How does a binder grip a surface where greasy side chains lie among positively charged arginines? It has to cover the nonpolar patches while accommodating charges that are costly to bury. That is the problem posed by this site on subunit Rpo5 of DNA-directed RNA polymerase from an unclassified Pyrobaculum.

Target sequence: MCLGVSRVSLGVKEAVVIPREEAKELLRRLRLRPWQLPWIRSSDPLAQAVGAKPGDVLKIVRESPTAGEFVTYRLVVPG

The binder starts as this nanobody: QVQLQESGGGLVQAGGSLRLSCAASGNSFSTYIMGWYRQAPGKEREFVAAIFPDGDTVYADSVKGRFTISRDNAKNTVYLQMNSLKPEDTAVYYCASDLGRYWGQGTQVTVSS

The two are predicted to dock like this:
């Protein structure tokens, strides 16, 4: 099925659920609690494409014509 | 390597506004998560706001609706627009990038009643 390659958004190269320890380190470095990350609903086609569940953190690799690849993060929430 | 320099701090009346700027040097500014943090005397540095490379923003509950973070990639600059300031907003404000690896020197914001 969908295996970490998104088809739902222009500019998304890859999306993956990151390991729990990696998510903890991200939050520690940003000094954020999990719910302070930008959200994505578990029903969102991107989250479904990678099998993400509420509580997971998605790492999303995006592409910019000028800057090349960059990474963003979202917390998967119910709904 | 990234160097960050904050500016725009000062003394302001409660209810007033300030706009902080953070000039970044180095490559790939547009790919960084940029953030604002603050530290009051005797307290730990706390999160205020962050802006992600795709433009998403997040805020601490204490500043939601009053502060706005933005970025200008052409100028390698991130901003914090601070409205409806309260005495509890008094702190040194720091800009940070690269998941908190690089920090500026800070700019003092003092809100008087």
């Amino acid at each position: 099925m969908c295996l970490g390659v998104s088809r739902v958004s222009l500019g998304v190269k890859e999306a993956v659920v990151i390991p729990r320890e990696e998510a903890k380190e991200l939050l520690r470095r940003l000094r954020l609690r999990p719910w302070q990350l930008p959200w994505i609903r578990s029903s969102d086609p991107l989250a479904q494409a990678v099998g993400a569940k509420p509580g997971d953190v998605l790492k999303i690799v995006r592409e910019s014509p000028t800057a090349g690849e960059f990474v963003t993060y979202r917390l998967v929430v119910p709904g | 390597q990234v160097q960050l320099q904050e500016s725009g701090g000062g003394l302001v009346q409660a209810g007033g506004s300030l706009r902080l700027s953070c000039a970044a040097s180095g490559n790939s500014f547009s790919t960084y998560i940029m953030g604002w943090y603050r530290q009051a005397p005797g307290k730990e540095r706390e999160f205020v706001a962050a802006i992600f490379p795709d433009g998403d923003t997040v805020y601490a509950d204490s500043v939601k609706g009053r502060f706005t973070i933005s970025r200008d990639n052409a100028k390698n600059t991130v901003y914090l627009q601070m409205n409806s300031l309260k005495p509890e907003d008094t702190a040194v404000y720091y800009c940070a990038s690269d998941l908190g690896r690089y920090w500026g020197q800070g700019t003092q914001v003092t809100v008087s009643s």

Numbering is sequential along each chain, rather than by an antibody scheme. All structures and binding outcomes here are computer predictions, not measurements.

At the start, the binder's I33, Y37, F47 and L99 meet the target's helical stretch and adjoining loop, from L26 to L32, with I33 also reaching Y73. The binder's CDR2 loop spans target Q36 to P38 and the strand bearing F70 and R74. Each candidate is compared with the running best, initially this design.

## Candidate 1: D98A

Binder D98, in CDR3, has no steady contact with the target. Is D98A likely to strengthen binding?

No, it probably weakens it, and no reliable pose emerges. Contacts do not explain this, though the aspartate may support the loop's shape.

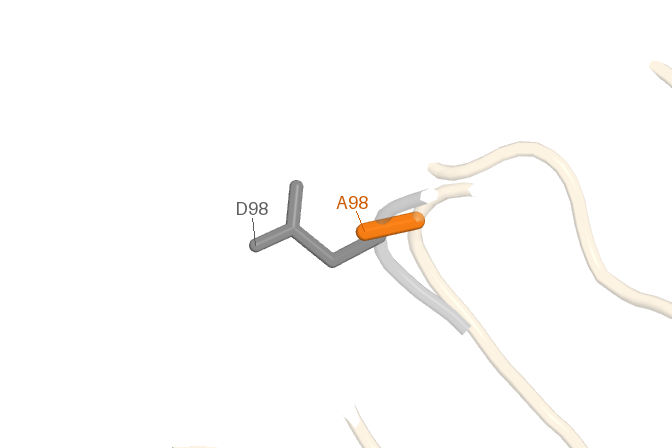
D98A overlaid on the earlier pose, with the old side chain gray, the new one orange and no target residue (blue in these close-ups) near enough to draw. Each close-up shows one of several predicted models, with close polar atoms joined by dashes; the description keeps to bonds found in a majority of the models.

## Candidate 2: P53F

Binder P53, in CDR2, rests against target F70. Is the P53F variant predicted to be a stronger or weaker binder than the running best?

Weaker. The complex has no convincing arrangement. Aromatic rings can pair well, but the swap removes proline's backbone constraint, which may shape CDR2.

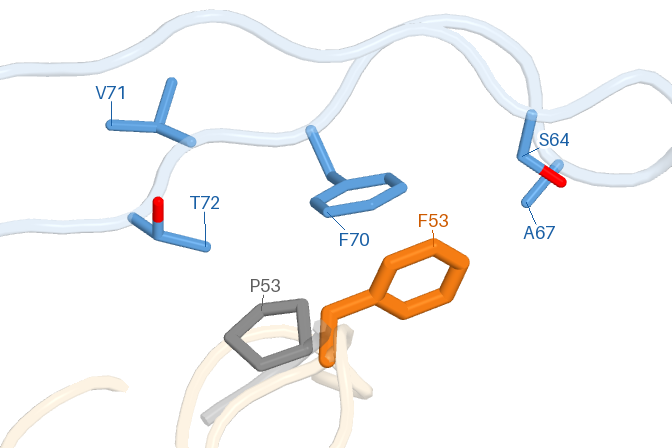
P53F overlaid on the earlier pose, near target A67, F70, V71 and T72.

## Candidate 3: G100N

Binder G100, in CDR3, only grazes target R29. Is predicted binding increased, decreased or unchanged by G100N?

Greatly increased, so this becomes the running best. N100 hydrogen-bonds to the backbone of target R29 and packs against R29 and L30. A backbone hydrogen bond also appears between binder R45 and target R31. The small amide plausibly satisfies an exposed backbone group near the helix end, where glycine has no side chain to offer.

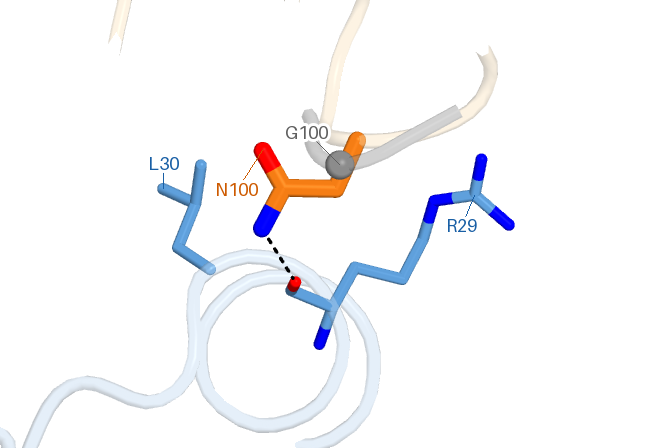
G100N beside target R29 and L30.

## Candidate 4: V58L

Binder V58, in CDR2, touches target Q36 and P38. Is V58L likely to strengthen binding?

No, it probably weakens it considerably. L58 keeps those partners and adds target L37, but binder R45 loses its bond to target R31. The longer side chain may nudge the binder out of position, costing more than the added packing gains.

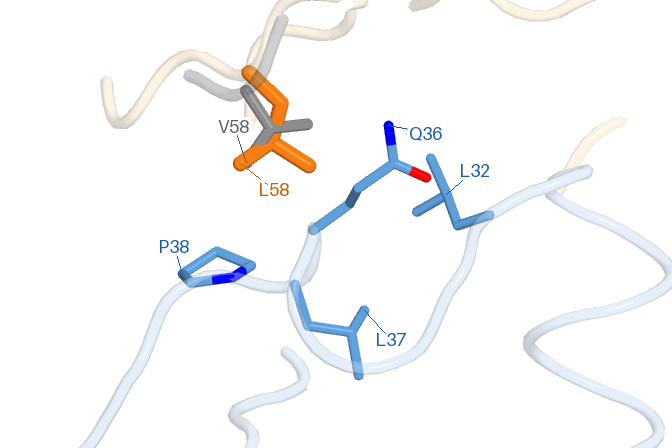
V58L with target L32, Q36, L37 and P38.

## Candidate 5: P53L/R101P

Binder P53 contacts target F70, while R101, in CDR3, sits near the like charge of target R29. Should P53L/R101P bind more strongly or more weakly than the running best?

Much more weakly, by prediction, with no dependable pose. Any relief of repulsion is apparently outweighed. Moving a proline out of one loop and into another could distort either, so neither swap can be singled out.

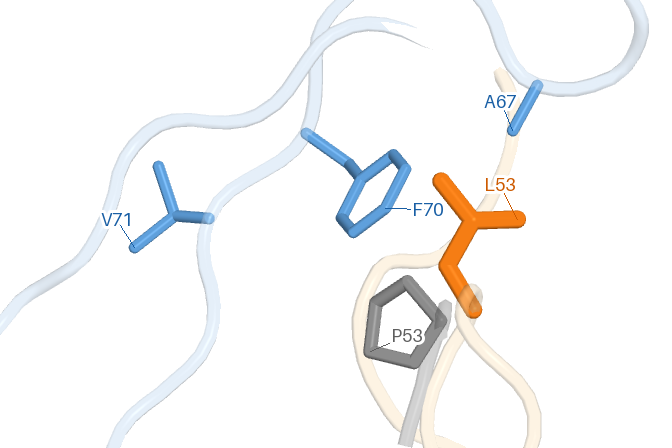
P53L overlaid on the earlier pose, near target A67, F70 and V71.

## Candidate 6: F52W/D54L

In CDR2 of the running best, F52 lies against target P38 and D54 against target F70. Does F52W/D54L raise, lower or preserve predicted binding?

It lowers it sharply. W52 touches target L37, P38 and T72, L54 touches R62, F70 and T72, and binder T31 reaches target E69. Yet the bond between binder R45 and target R31 disappears. Extra bulk may shift the binder, and leucine is a poor partner for arginine's charge, but the two effects cannot be separated.

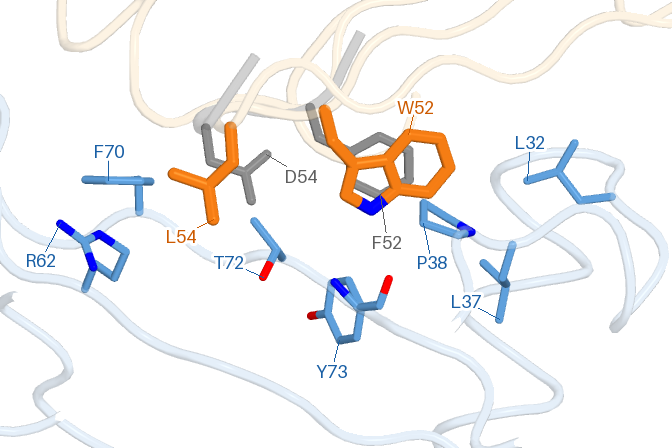
F52W/D54L among target L37, P38, R62, F70 and T72.

## Candidate 7: N100L

Binder N100 packs against target R29 and L30 and hydrogen-bonds to the R29 backbone. Is N100L likely to strengthen binding?

No, it probably weakens it greatly, and the binder finds no clear placement. Leucine is similar in size but its side chain cannot hydrogen-bond, suggesting that asparagine's value lies in its amide.

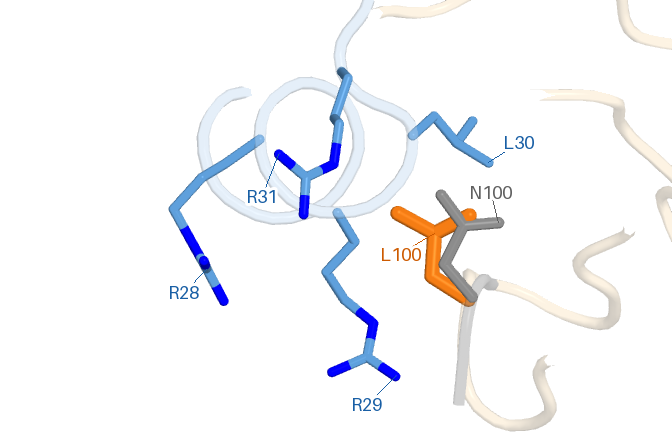
N100L overlaid on the earlier pose, beside target R28, R29, L30 and R31.

## Candidate 8: L99D

Binder L99, in CDR3, packs against target L26 and shares a backbone hydrogen bond with R29. Is the L99D variant expected to be a stronger or weaker binder than the running best?

Far weaker. D99 forms a salt bridge with target R29, and binder R101 is no longer close to that arginine. However, the L26 contact and the backbone bond go, as does binder R45's bond to target R31. An exposed ion pair seems poor compensation for nonpolar packing against this helix.

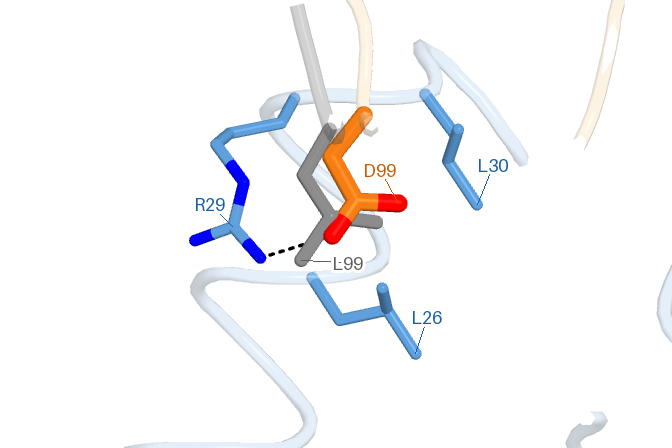
L99D facing target L26, R29 and L30.

## Candidate 9: F52Y/D54N

Binder F52 meets target P38, and D54 meets target F70. Does F52Y/D54N increase, decrease or maintain predicted binding?

It decreases it greatly, leaving no trustworthy pose. Both swaps look conservative, but one adds a hydroxyl and the other removes a negative charge near target arginines. Either could be responsible.

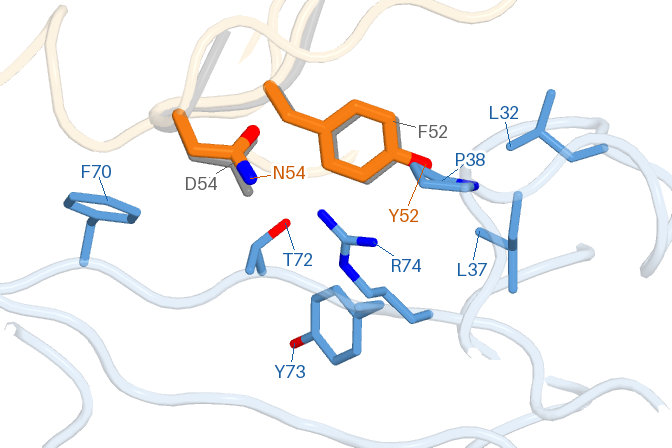
F52Y/D54N overlaid on the earlier pose, near target P38, F70, T72 and R74.

## Candidate 10: T31K/V58P

Binder T31, in CDR1, leans on target F70, and V58 contacts target Q36 and P38. Is T31K/V58P likely to strengthen binding?

Yes, likely, and both swaps join the running best. K31 still packs against F70, while P58 merely brushes Q36, so the contacts offer little explanation. Lysine's long hydrocarbon stem may suit the aromatic ring, or proline may steady CDR2, but neither is tested alone.

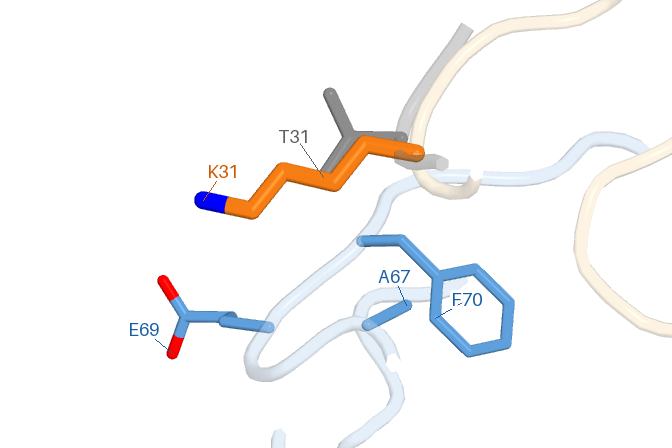
T31K near target A67, E69 and F70.

## Candidate 11: D54N

Binder D54 now packs against target F70 and T72 and forms a salt bridge with R74. Is the D54N variant predicted to bind more strongly or more weakly than the running best?

Much more weakly, with no credible pose. Asparagine keeps nearly the same shape without the charge, so this single swap points to the carboxylate as the important feature.

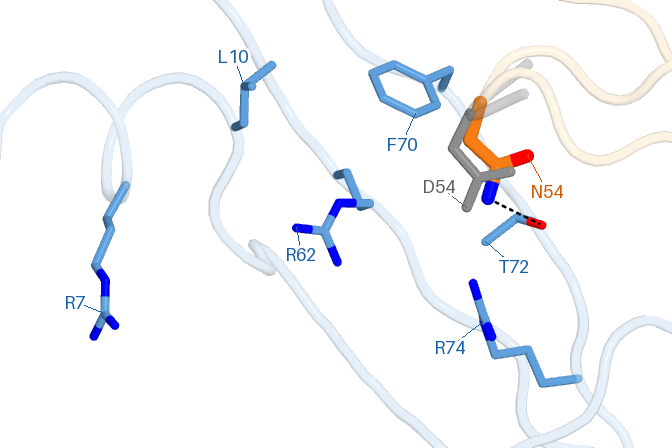
D54N with target R62, F70, T72 and R74.

## Candidate 12: P53W

Binder P53 still sits against target F70. Is predicted binding increased, decreased or unchanged by P53W?

Greatly decreased. As with phenylalanine, no reliable docking emerges. Tryptophan gives up proline's constraint, and its bulk may add crowding.

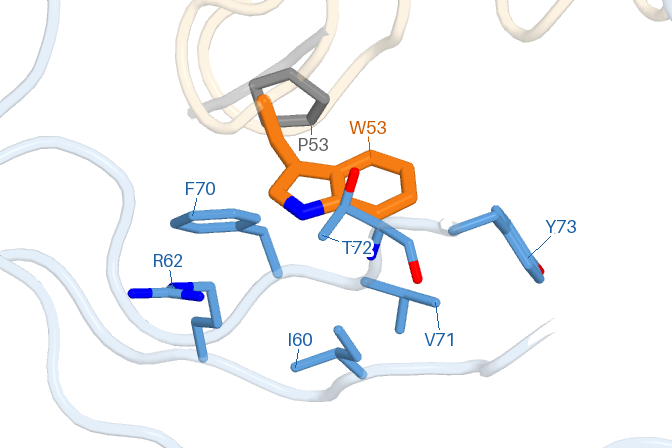
P53W overlaid on the earlier pose, near target R62, F70, V71 and T72.

## Candidate 13: D56P

Binder D56, in CDR2, touches target P38 and makes a salt bridge with R74. Is D56P likely to strengthen binding?

Yes, likely, and it is carried into the running best. P56 keeps the P38 contact and gives up the salt bridge, while binder D54 gains a hydrogen bond to target T72. Proline may hold the loop in a shape that positions D54 better.

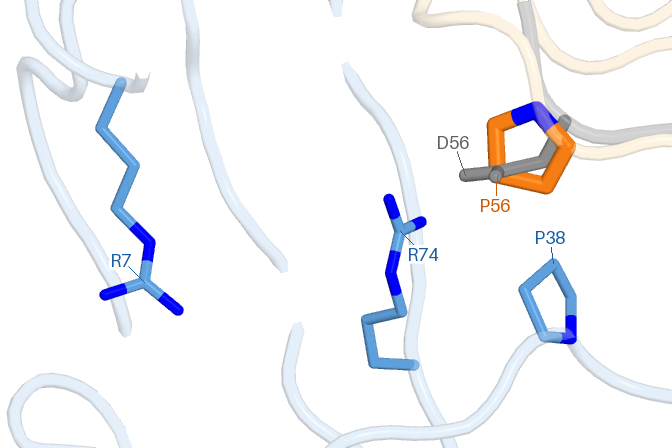
D56P near target R7, P38 and R74.

## Candidate 14: R101W

Binder R101 remains close to the positive charge of target R29. Is the R101W variant expected to be a stronger or weaker binder than the running best?

Far weaker, and the modelled pose changes. W101 lies against target R20, A23, K24, L27, P34 and V57 and hydrogen-bonds to the G55 backbone. The large ring may favor another nonpolar patch at the expense of the established interface.

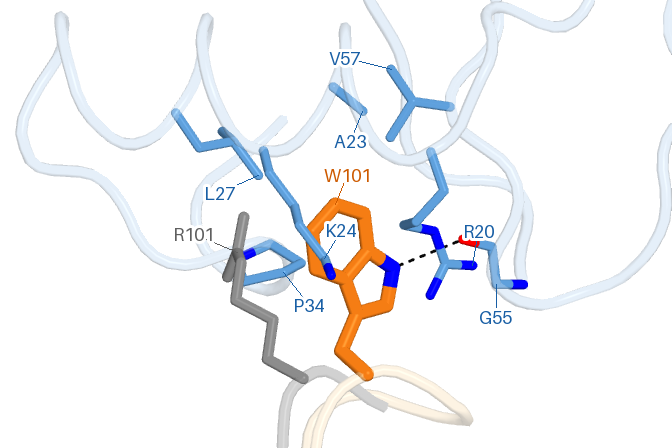
R101W with the old binder overlaid on the new pose, among target R20, A23, K24, L27, P34, G55 and V57.

## Candidate 15: P53T

Binder P53 packs against target F70, next to D54. Does P53T raise, lower or preserve predicted binding?

It lowers it substantially. T53 retains F70, and binder F52 and L99 pick up target L37 and L26 respectively, but D54 loses its F70 contact. Since even a small replacement fares poorly, proline's control of the backbone is a better explanation than size alone.

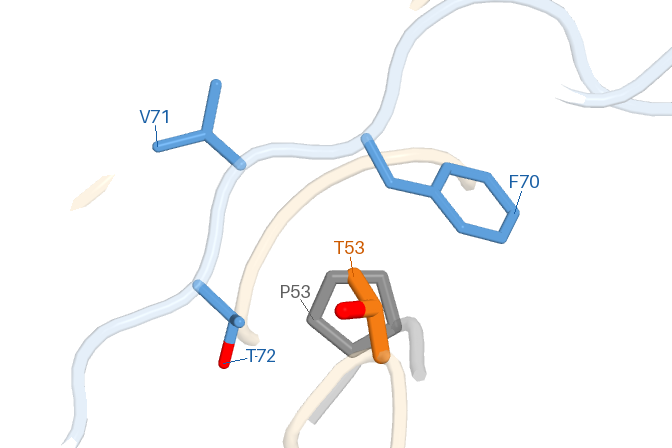
P53T beside target F70, V71 and T72.

## Candidate 16: F52L/D54S

Binder F52 touches target P38. D54 now packs against target R62, F70 and T72, forms salt bridges with R62 and R74, and hydrogen-bonds to T72. Is F52L/D54S likely to strengthen binding?

No, it probably weakens it greatly, and the pose becomes uncertain. Serine cannot replace the salt bridges, although the loss of the aromatic ring may also contribute.

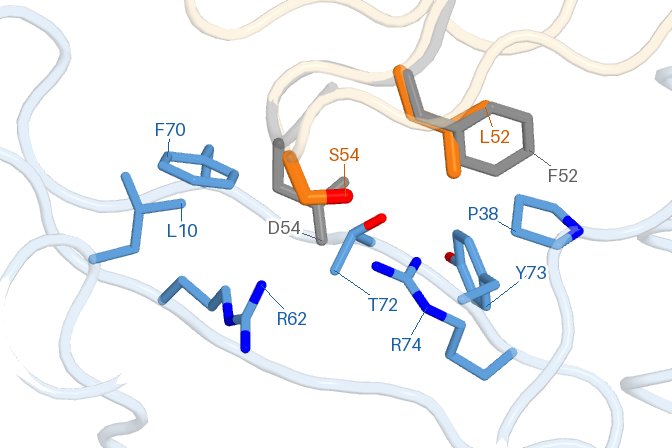
F52L/D54S overlaid on the earlier pose, near target P38, R62, F70, T72 and R74.

## Candidate 17: F52L

Binder F52 rests on target P38. With D54 retained, is the F52L variant predicted to be a stronger or weaker binder than the running best?

Far weaker. L52 still touches P38, so the identity of its partner does not explain the drop. A flat aromatic face probably fits the proline ring better than branched leucine does.

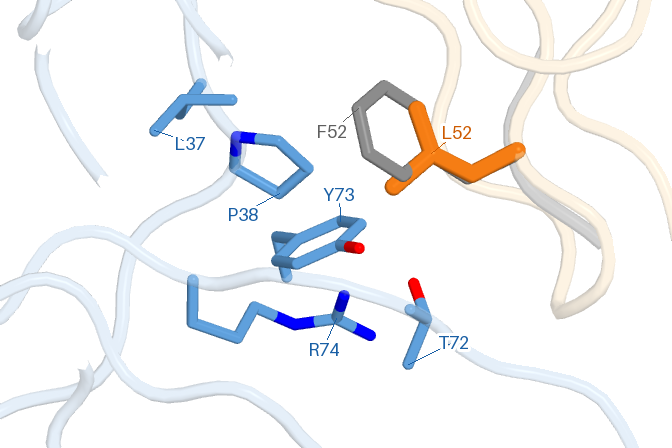
F52L with target L37, P38, T72, Y73 and R74.

## What the predictions favor

The best design overall is candidate 13, carrying T31K/D56P/V58P/G100N. It has a confidently modelled interface and is predicted to bind far better than the starting nanobody.

Final sequence: QVQLQESGGGLVQAGGSLRLSCAASGNSFSKYIMGWYRQAPGKEREFVAAIFPDGPTPYADSVKGRFTISRDNAKNTVYLQMNSLKPEDTAVYYCASDLNRYWGQGTQVTVSS

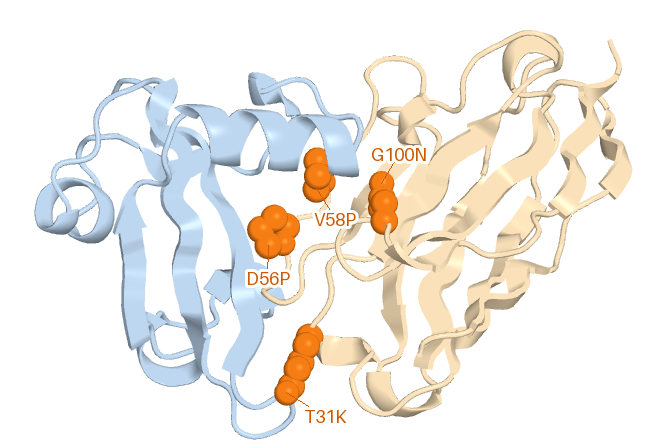
The final complex, with the target pale blue, the binder pale orange and the side chains changed by T31K/D56P/V58P/G100N as orange spheres.

Along the target's helix and adjoining loop, the predictions favor nonpolar packing combined with backbone hydrogen bonds. Binder L99 covers target L30, and N100 offers a small amide to the R29 backbone. Binder I33, Y37, R45 and F47, never varied here, complete this side, with I33 also reaching target Y73.

In CDR2, they favor phenylalanine at 52 against target P38, proline at 53 against F70, and aspartate at 54 engaging R62, T72 and R74. Proline is also preferred at 56, while K31 and P58 are supported only as a pair.

They argue against replacing P53, neutralizing D54, or putting leucine at binder positions 52, 58 or 100. Alanine at 98 and tryptophan at 101 also fare poorly, although the original residues have no evident attraction to the target. Extra contacts and salt bridges are no guarantee: this site appears to want charge at position 54, a nonpolar side chain at 99, and loops shaped to hold both in place.